The starting design is a 71-residue minibinder that lays two helices against a DUF2190 family protein from Pseudomonadota, at a site made mostly of loops.

Target sequence: MKNFVQHGATVTVTAPEDVLSGDGVLVGSLFGVSASDATAGAEVEVVTQGVFDITKSTSAFTQGQKVYWAAASKNVTGTASGNILIGVAVAAAASGDATARVRLNGSF

Starting binder sequence: SIRMMIRMLKRMLPILTALLEMLQEMLDRNEGGDNQERRMIQMMIRMVQEMLEMLNRMLRRLQLMERRRNQ

The two are predicted to dock like this:
Amino acid sequence: MKNFVQHGATVTVTAPEDVLSGDGVLVGSLFGVSASDATAGAEVEVVTQGVFDITKSTSAFTQGQKVYWAAASKNVTGTASGNILIGVAVAAAASGDATARVRLNGSF
Amino acid sequence: SIRMMIRMLKRMLPILTALLEMLQEMLDRNEGGDNQERRMIQMMIRMVQEMLEMLNRMLRRLQLMERRRNQ
């Protein structure tokens, strides 16, 4: 197939800033979890689909709730205002939990 | 030391993140409120966001430096 490039679950982006493997990365409306460490300006692969343990804000999540990426905080939050919807919590997470298990919606 | 600075940043970030979330919730509850109050909350949100962005950039740079040193 001449115009096929790759499956869309993993895409290459220019890192907008320094990132570590496992960080959430937002480029415009595209959100994914970084597959590797990269310095700002380097190319990095981000995984846009799947279930990930992502650094969470201090709020508690219920199973199935919408979760949003807070770009300044570099974590997921239950607060929609000023943040970008990225998926749902697949399990409850207590306020003291450092991460939440999130299924990325894959839609932007 | 790099590790000490990383540890300090990891302690500061959750505090500021909680403050940002609280301010965002205050803004949501004030949706129909006084324009000056809303502008003040929005300004505080931007200030905290800028602080978080700076601290997160510092943290990522330090973490990358530490990983490079360890190969």

Helix 1 makes hydrogen bonds to target S57, T77 and S81. Helix 2 runs past target A72 and K74 to L20, where binder R60 and R67 form salt bridges with target D23 and D37. All structures and binding outcomes here are computed predictions, with nothing measured. Each round makes substitutions in the template, the best design so far.

## Round 1: E21A and N56I

Binder E21 hydrogen-bonds to target S57 and T77, while binder N56 bonds to the backbone of target A72 and rests against K74. Do E21A and N56I make this a better binder in the prediction?

No, a far worse one, with no reliable placement on the target. Neither new side chain can form hydrogen bonds, which probably explains the loss, though their separate effects are unknown.

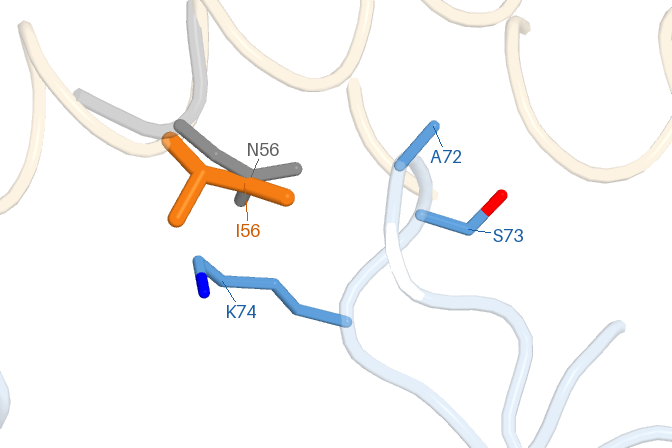
N56I is laid onto the template's pose beside target A72, S73 and K74, with the old side chain gray, the new one orange and target residues blue. These views use one predicted model apiece and draw its polar contacts as dashes; the discussion ignores those that don't recur across predictions.

## Round 2: Q49A and R61N

Binder Q49 sits against target A72, and binder R61 only grazes target D18. What is the net effect on predicted binding of Q49A with R61N?

A net loss, so the template stays. Binder A49 scarcely reaches target A72, and N61 remains at the fringe of target D18. Thinner packing could be responsible, as could removing a positive charge near an aspartate.

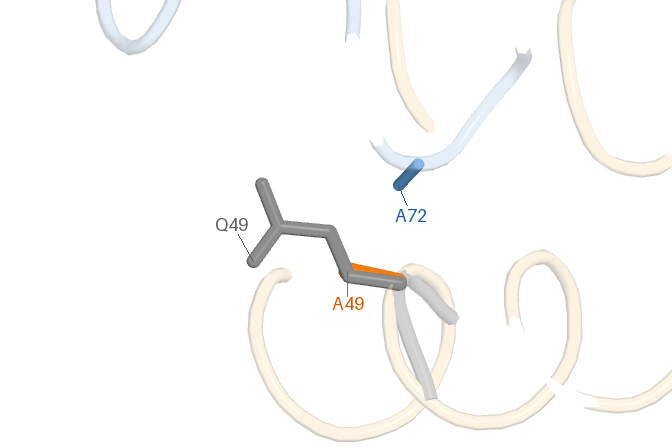
Q49A is shown beside target A72.

## Round 3: E53I and N56Q

Binder E53 leans on target A72, whose backbone hydrogen-bonds with binder N56. What is the call on E53I with N56Q: keep, cut or indifferent?

Cut; predicted binding worsens sharply. Binder I53 still meets target A72, but Q56, while staying against target K74, bonds to the backbone of S73 instead. Elsewhere, binder E21 loses its bond to target T77, Q24 its bond to target S81, and L52 its contact with target S73. The longer glutamine may push the binder out of register.

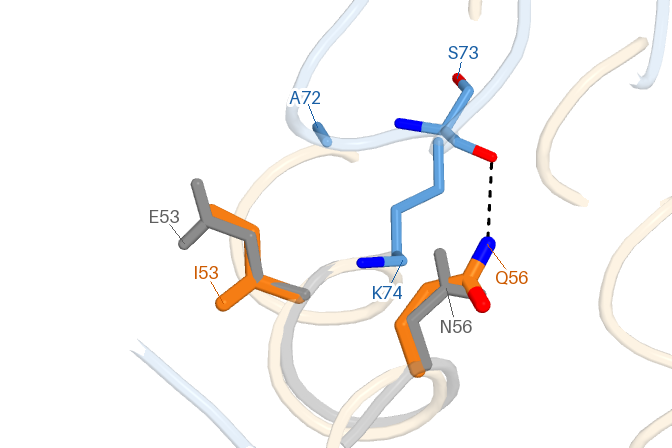
N56Q and E53I are shown with target A72, S73 and K74.

## Round 4: I15P and M22R

Binder I15 and M22, in helix 1, make no lasting contact with the target. Does the I15P, M22R variant retain less predicted affinity than the template?

No, it is predicted to hold more, and it becomes the template. Neither new residue settles against the target, but binder Q24 gains a hydrogen bond to target N83. Proline can bend a helix, so helix 1 may sit differently, though the contacts do not reveal which substitution helps.

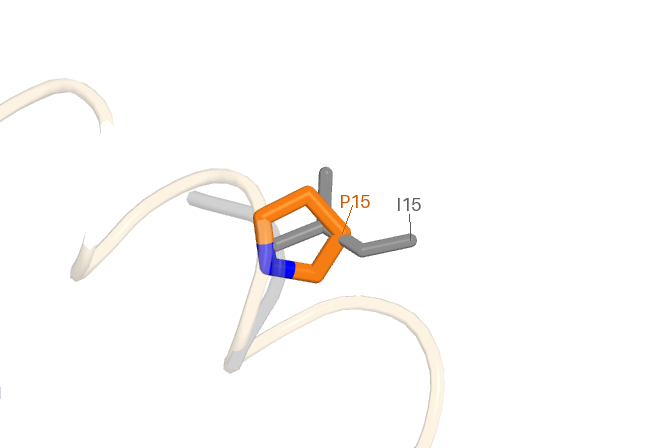
I15P is shown with no target residue near enough to draw.

## Round 5: E21R and R61E

In the new template, binder E21 hydrogen-bonds to target S57, S59 and T77, and binder R61 forms a salt bridge with target D18. How is the E21R, R61E variant expected to bind compared with the template?

Far more weakly, by prediction, and it is discarded. No dependable bound arrangement emerges. Arginine probably cannot replace glutamate as an acceptor for the target's hydroxyl groups, and E61 would be expected to repel target D18.

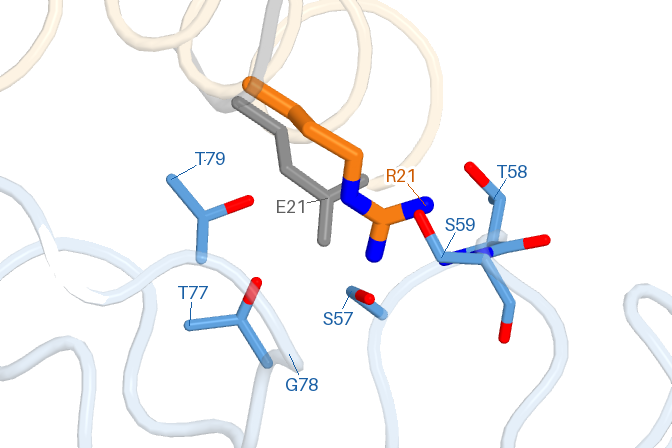
E21R is laid onto the template's pose near target S57, S59 and T77.

## Round 6: P14A and E53I

Binder P14 has no regular target partner, while E53 lies against target A72. Do P14A and E53I make a better binder in the model?

No, it is about the same, and the template stands. Binder A14 finds no steady partner either, and I53 preserves the contact with target A72. Position 53 apparently needs no charge, which points to N56Q as the likelier source of the loss in round 3.

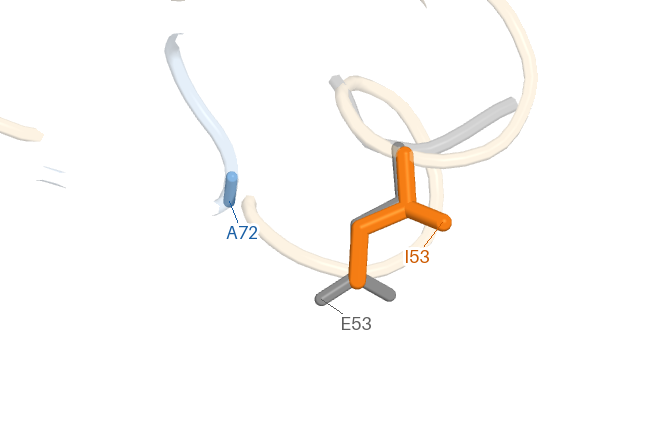
E53I is shown beside target A72.

## Round 7: E21Q and L52F

Binder E21 bonds to target S57, S59 and T77, and binder L52 nestles against target A72 and S73. What net effect do E21Q and L52F have on computed binding?

A large net loss, and the variant cannot be placed with confidence. Glutamine keeps glutamate's size but lacks its charge and trades an acceptor for a donor, which may disrupt the hydrogen bonds. Alternatively, phenylalanine may be too bulky beside the target loop.

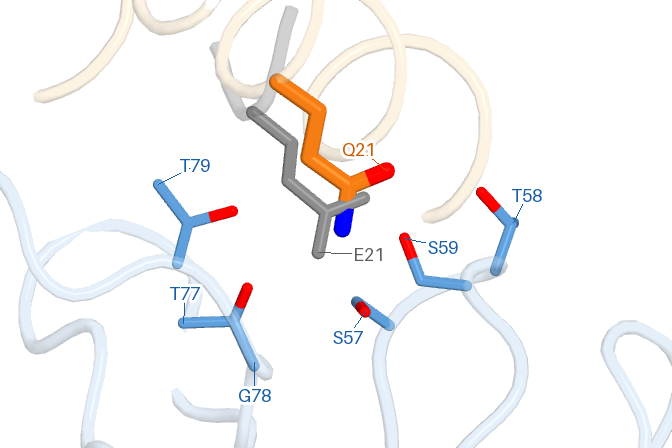
E21Q is overlaid on the template's pose beside target S57, S59 and T77.

## Round 8: E21L and Q63Y

Binder Q63 touches target L20, away from the serines and threonine that hold binder E21. Is E21L with Q63Y one to keep, one to cut or a matter of indifference?

One to cut; predicted binding is much worse, with no convincing complex. Leucine offers the target's hydroxyls no partner, and tyrosine may crowd target L20. Every replacement of E21 has accompanied a large loss, which suggests that it is an anchor, although it is never changed alone.

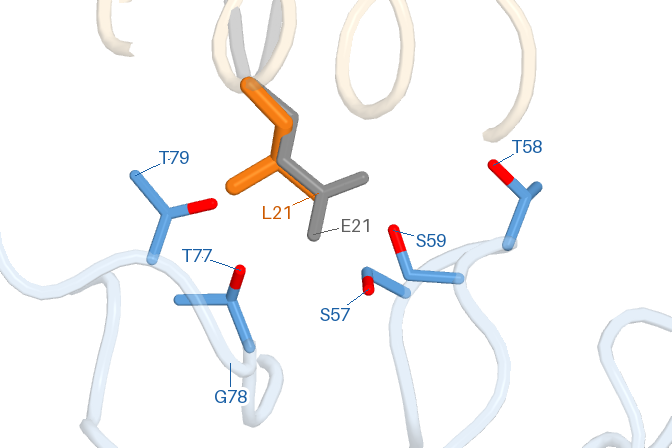
E21L is placed on the template's pose next to target S57, S59 and T77.

## Round 9: Q24R and L64R

Binder Q24 hydrogen-bonds to target N83 and the backbone of S81, while binder L64 fits among target D18, L20, D37 and T39. Does the Q24R, L64R variant retain less modelled affinity than the template?

Yes, far less, and its position on the target is uncertain. Despite the nearby aspartates, the space around binder position 64 may call for a compact nonpolar group. Arginine at 24 could also be too long to preserve glutamine's bonds.

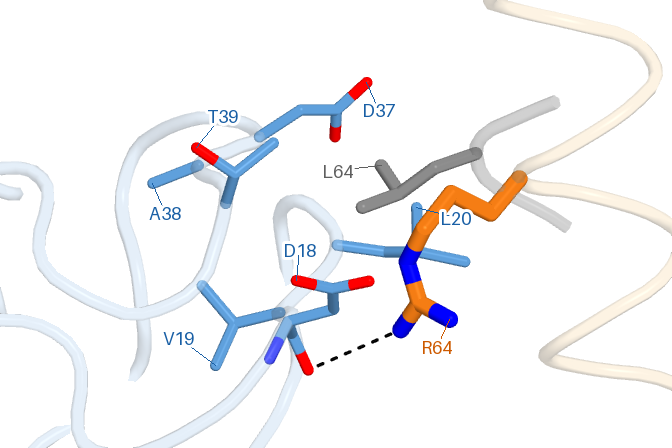
L64R is laid onto the template's pose among target D18, L20, D37 and T39.

## Round 10: R61K and L64Y

Binder R61 pairs with target D18, and binder L64 contacts target D18, L20, D37 and T39. How does predicted binding with R61K and L64Y compare with the template's?

It comes out much weaker, so neither substitution is retained. Binder K61 keeps the salt bridge, whereas Y64 touches target D37 and T39 but loses D18 and L20. Tyrosine is therefore the likelier cause, perhaps because its flat ring fits poorly where branched leucine sits.

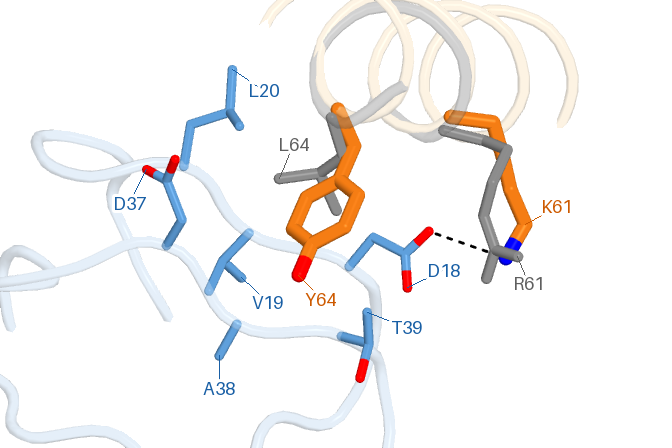
L64Y and R61K are shown with target D18, L20, D37 and T39.

## Round 11: T17A and D28E

Binder T17 rests on target S73, and binder D28 touches and hydrogen-bonds to target S81. Do T17A and D28E make a better predicted binder?

Yes, they do, and both join the template. Binder A17 only brushes target S73 and N75, while E28 bonds to the backbone of target A80 and S81 and stays against S81. Glutamate's extra carbon plausibly brings its carboxylate within reach of the loop's backbone NH groups, though T17A may contribute too.

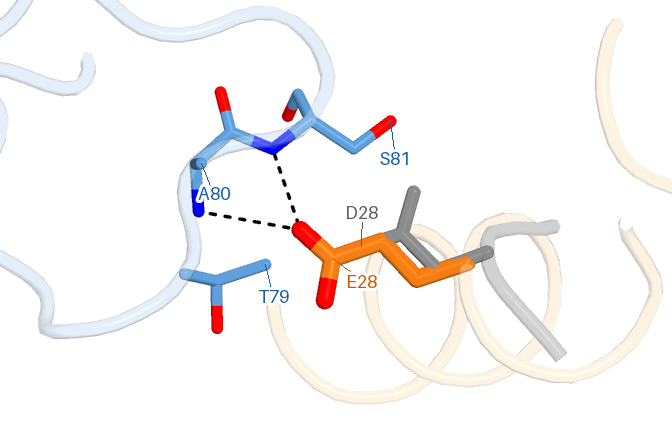
D28E is shown beside target T79, A80 and S81.

## Round 12: P14A and E66Y

Neither binder P14 nor E66 consistently meets the target. What is the net effect on predicted binding when the template takes P14A and E66Y?

Essentially none, and the template is unchanged. Binder A14 and Y66 also lack stable contacts, so the added aromatic ring presumably has nothing to lie against.

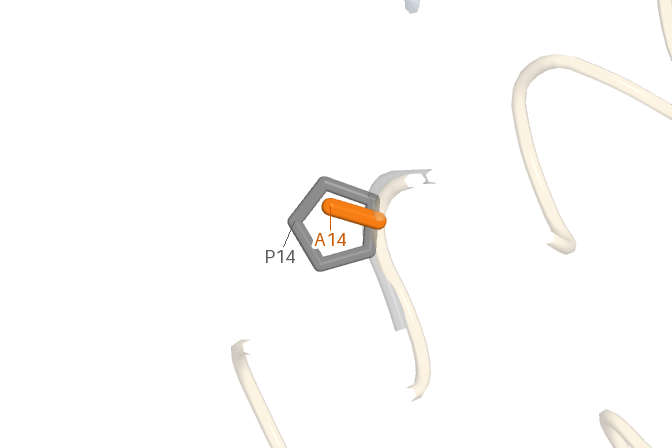
P14A is shown with no target residue within drawing range.

## Round 13: E53I and M54S

Binder E53 touches target A72, while its neighbor M54 has no persistent target contact. What is the call on E53I with M54S: keep, cut or indifferent?

Indifferent; computed binding is about level, and the pair is not adopted. Binder I53 again lies against target A72, and S54 gains no partner. The carbon portion of either glutamate or isoleucine seems sufficient for this small contact.

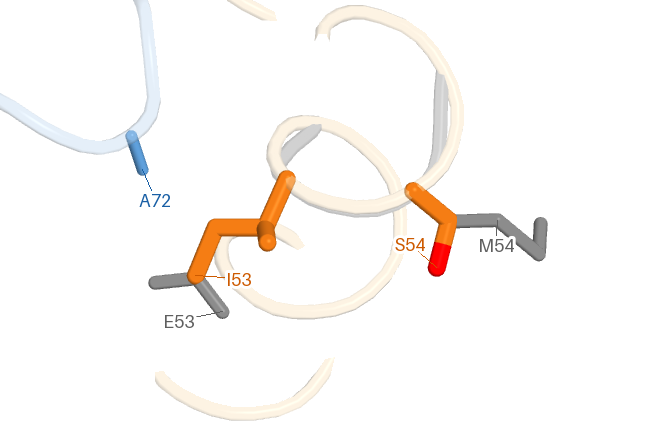
E53I and M54S are shown with target A72.

## Round 14: R29A and N35G

Binder R29 in helix 1 and N35 in helix 2 have no sustained hold on the target. Does the R29A, N35G variant retain less predicted affinity than the template?

No, it retains about the same, and the template remains. Binder A29 and G35 likewise stay out of regular contact, so the trimmed side chains probably contribute little to the interface.

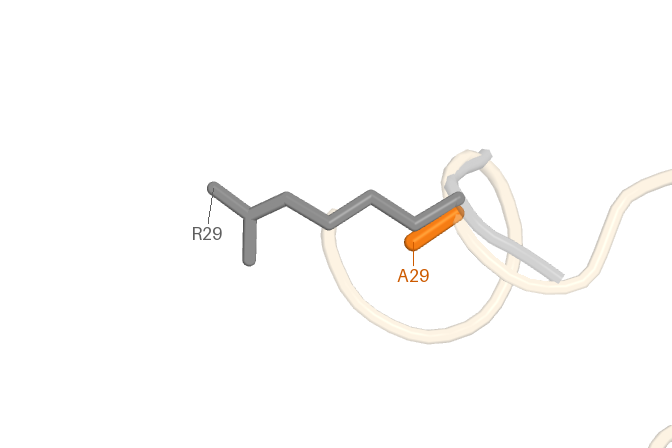
R29A is shown with no target residue close enough to include.

## Round 15: R29A and M54S

Binder R29 and M54 both lack a steady target partner. How is the variant combining R29A and M54S expected to bind compared with the template?

It is predicted to bind much as the template does, and is not carried forward. Neither new residue engages the target. Binder R60 loses contact with target K74, giving up some packing but also separating positive charges, effects that may offset each other.

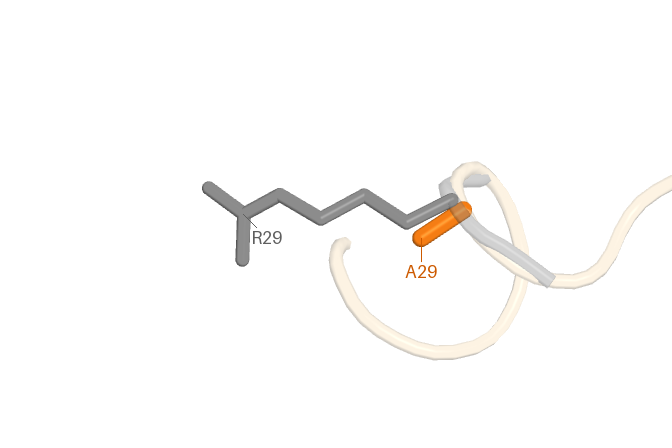
R29A appears in close-up, with no target residue near enough to show.

## Round 16: E25I and E28R

Binder E25 lies against target T79, and binder E28 bonds to the backbone of target A80 and S81. Do E25I and E28R make a better binder in the prediction?

No, a far worse one. Binder I25 hardly reaches target T79, and R28 has no lasting contact. Binder E21 gains a bond to target T79 and R60 gains packing against target D23, but binder Q24, R60 and L64 lose packing against target S81, K74 and T39, respectively. Arginine's side chain cannot accept hydrogen bonds from backbone NH groups, a likely cause, although E25I may share the blame.

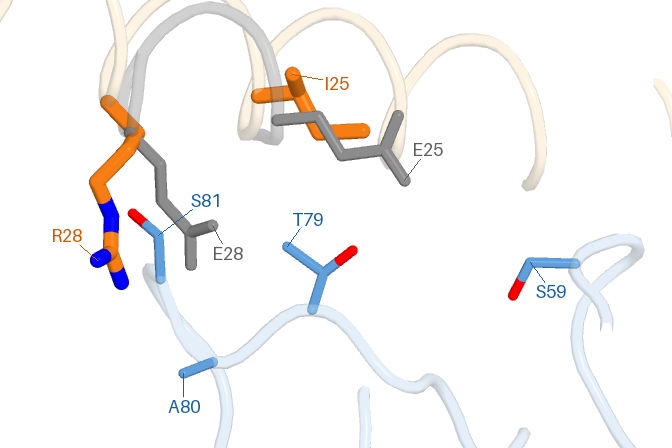
E28R and E25I are shown with target S59, T79, A80 and S81.

## The best design and what the target wants

The best design is the template from round 11, carrying I15P, T17A, M22R and D28E. It is predicted to bind far better than the start, with a confidently modelled interface.

Final binder sequence: SIRMMIRMLKRMLPPLAALLERLQEMLERNEGGDNQERRMIQMMIRMVQEMLEMLNRMLRRLQLMERRRNQ

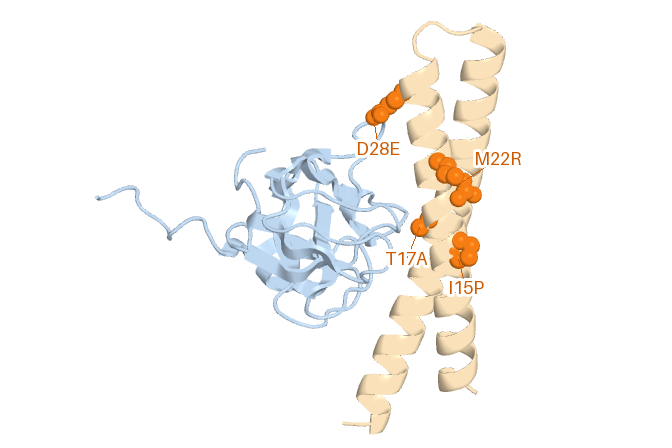
The whole final complex shows the target in pale blue and the binder in pale orange, with side chains that differ from the start as orange spheres.

On helix 1, the predictions favor hydrogen-bonding side chains of suitable reach: glutamate at 21 for target S57, S59 and T77, glutamine at 24 for target S81 and N83, and glutamate at 28 for the backbone of target A80 and S81. Binder P15 and R22 are favored as a pair, apparently indirectly.

On helix 2, they favor a short amide at 56 for the backbone of target A72, with binder Q49 and L52 packed alongside. Leucine at 64 suits the patch around target L20, flanked by positive side chains at 60, 61 and 67 for target D23, D18 and D37. Binder positions 14, 29, 35, 53, 54 and 66 appear tolerant of the substitutions tried.

Because substitutions come in pairs, individual blame remains an inference. Within that limit, the predictions argue against replacing binder E21 or N56, reversing the charge at 28 or 61, and placing larger side chains at 24, 52 or 64.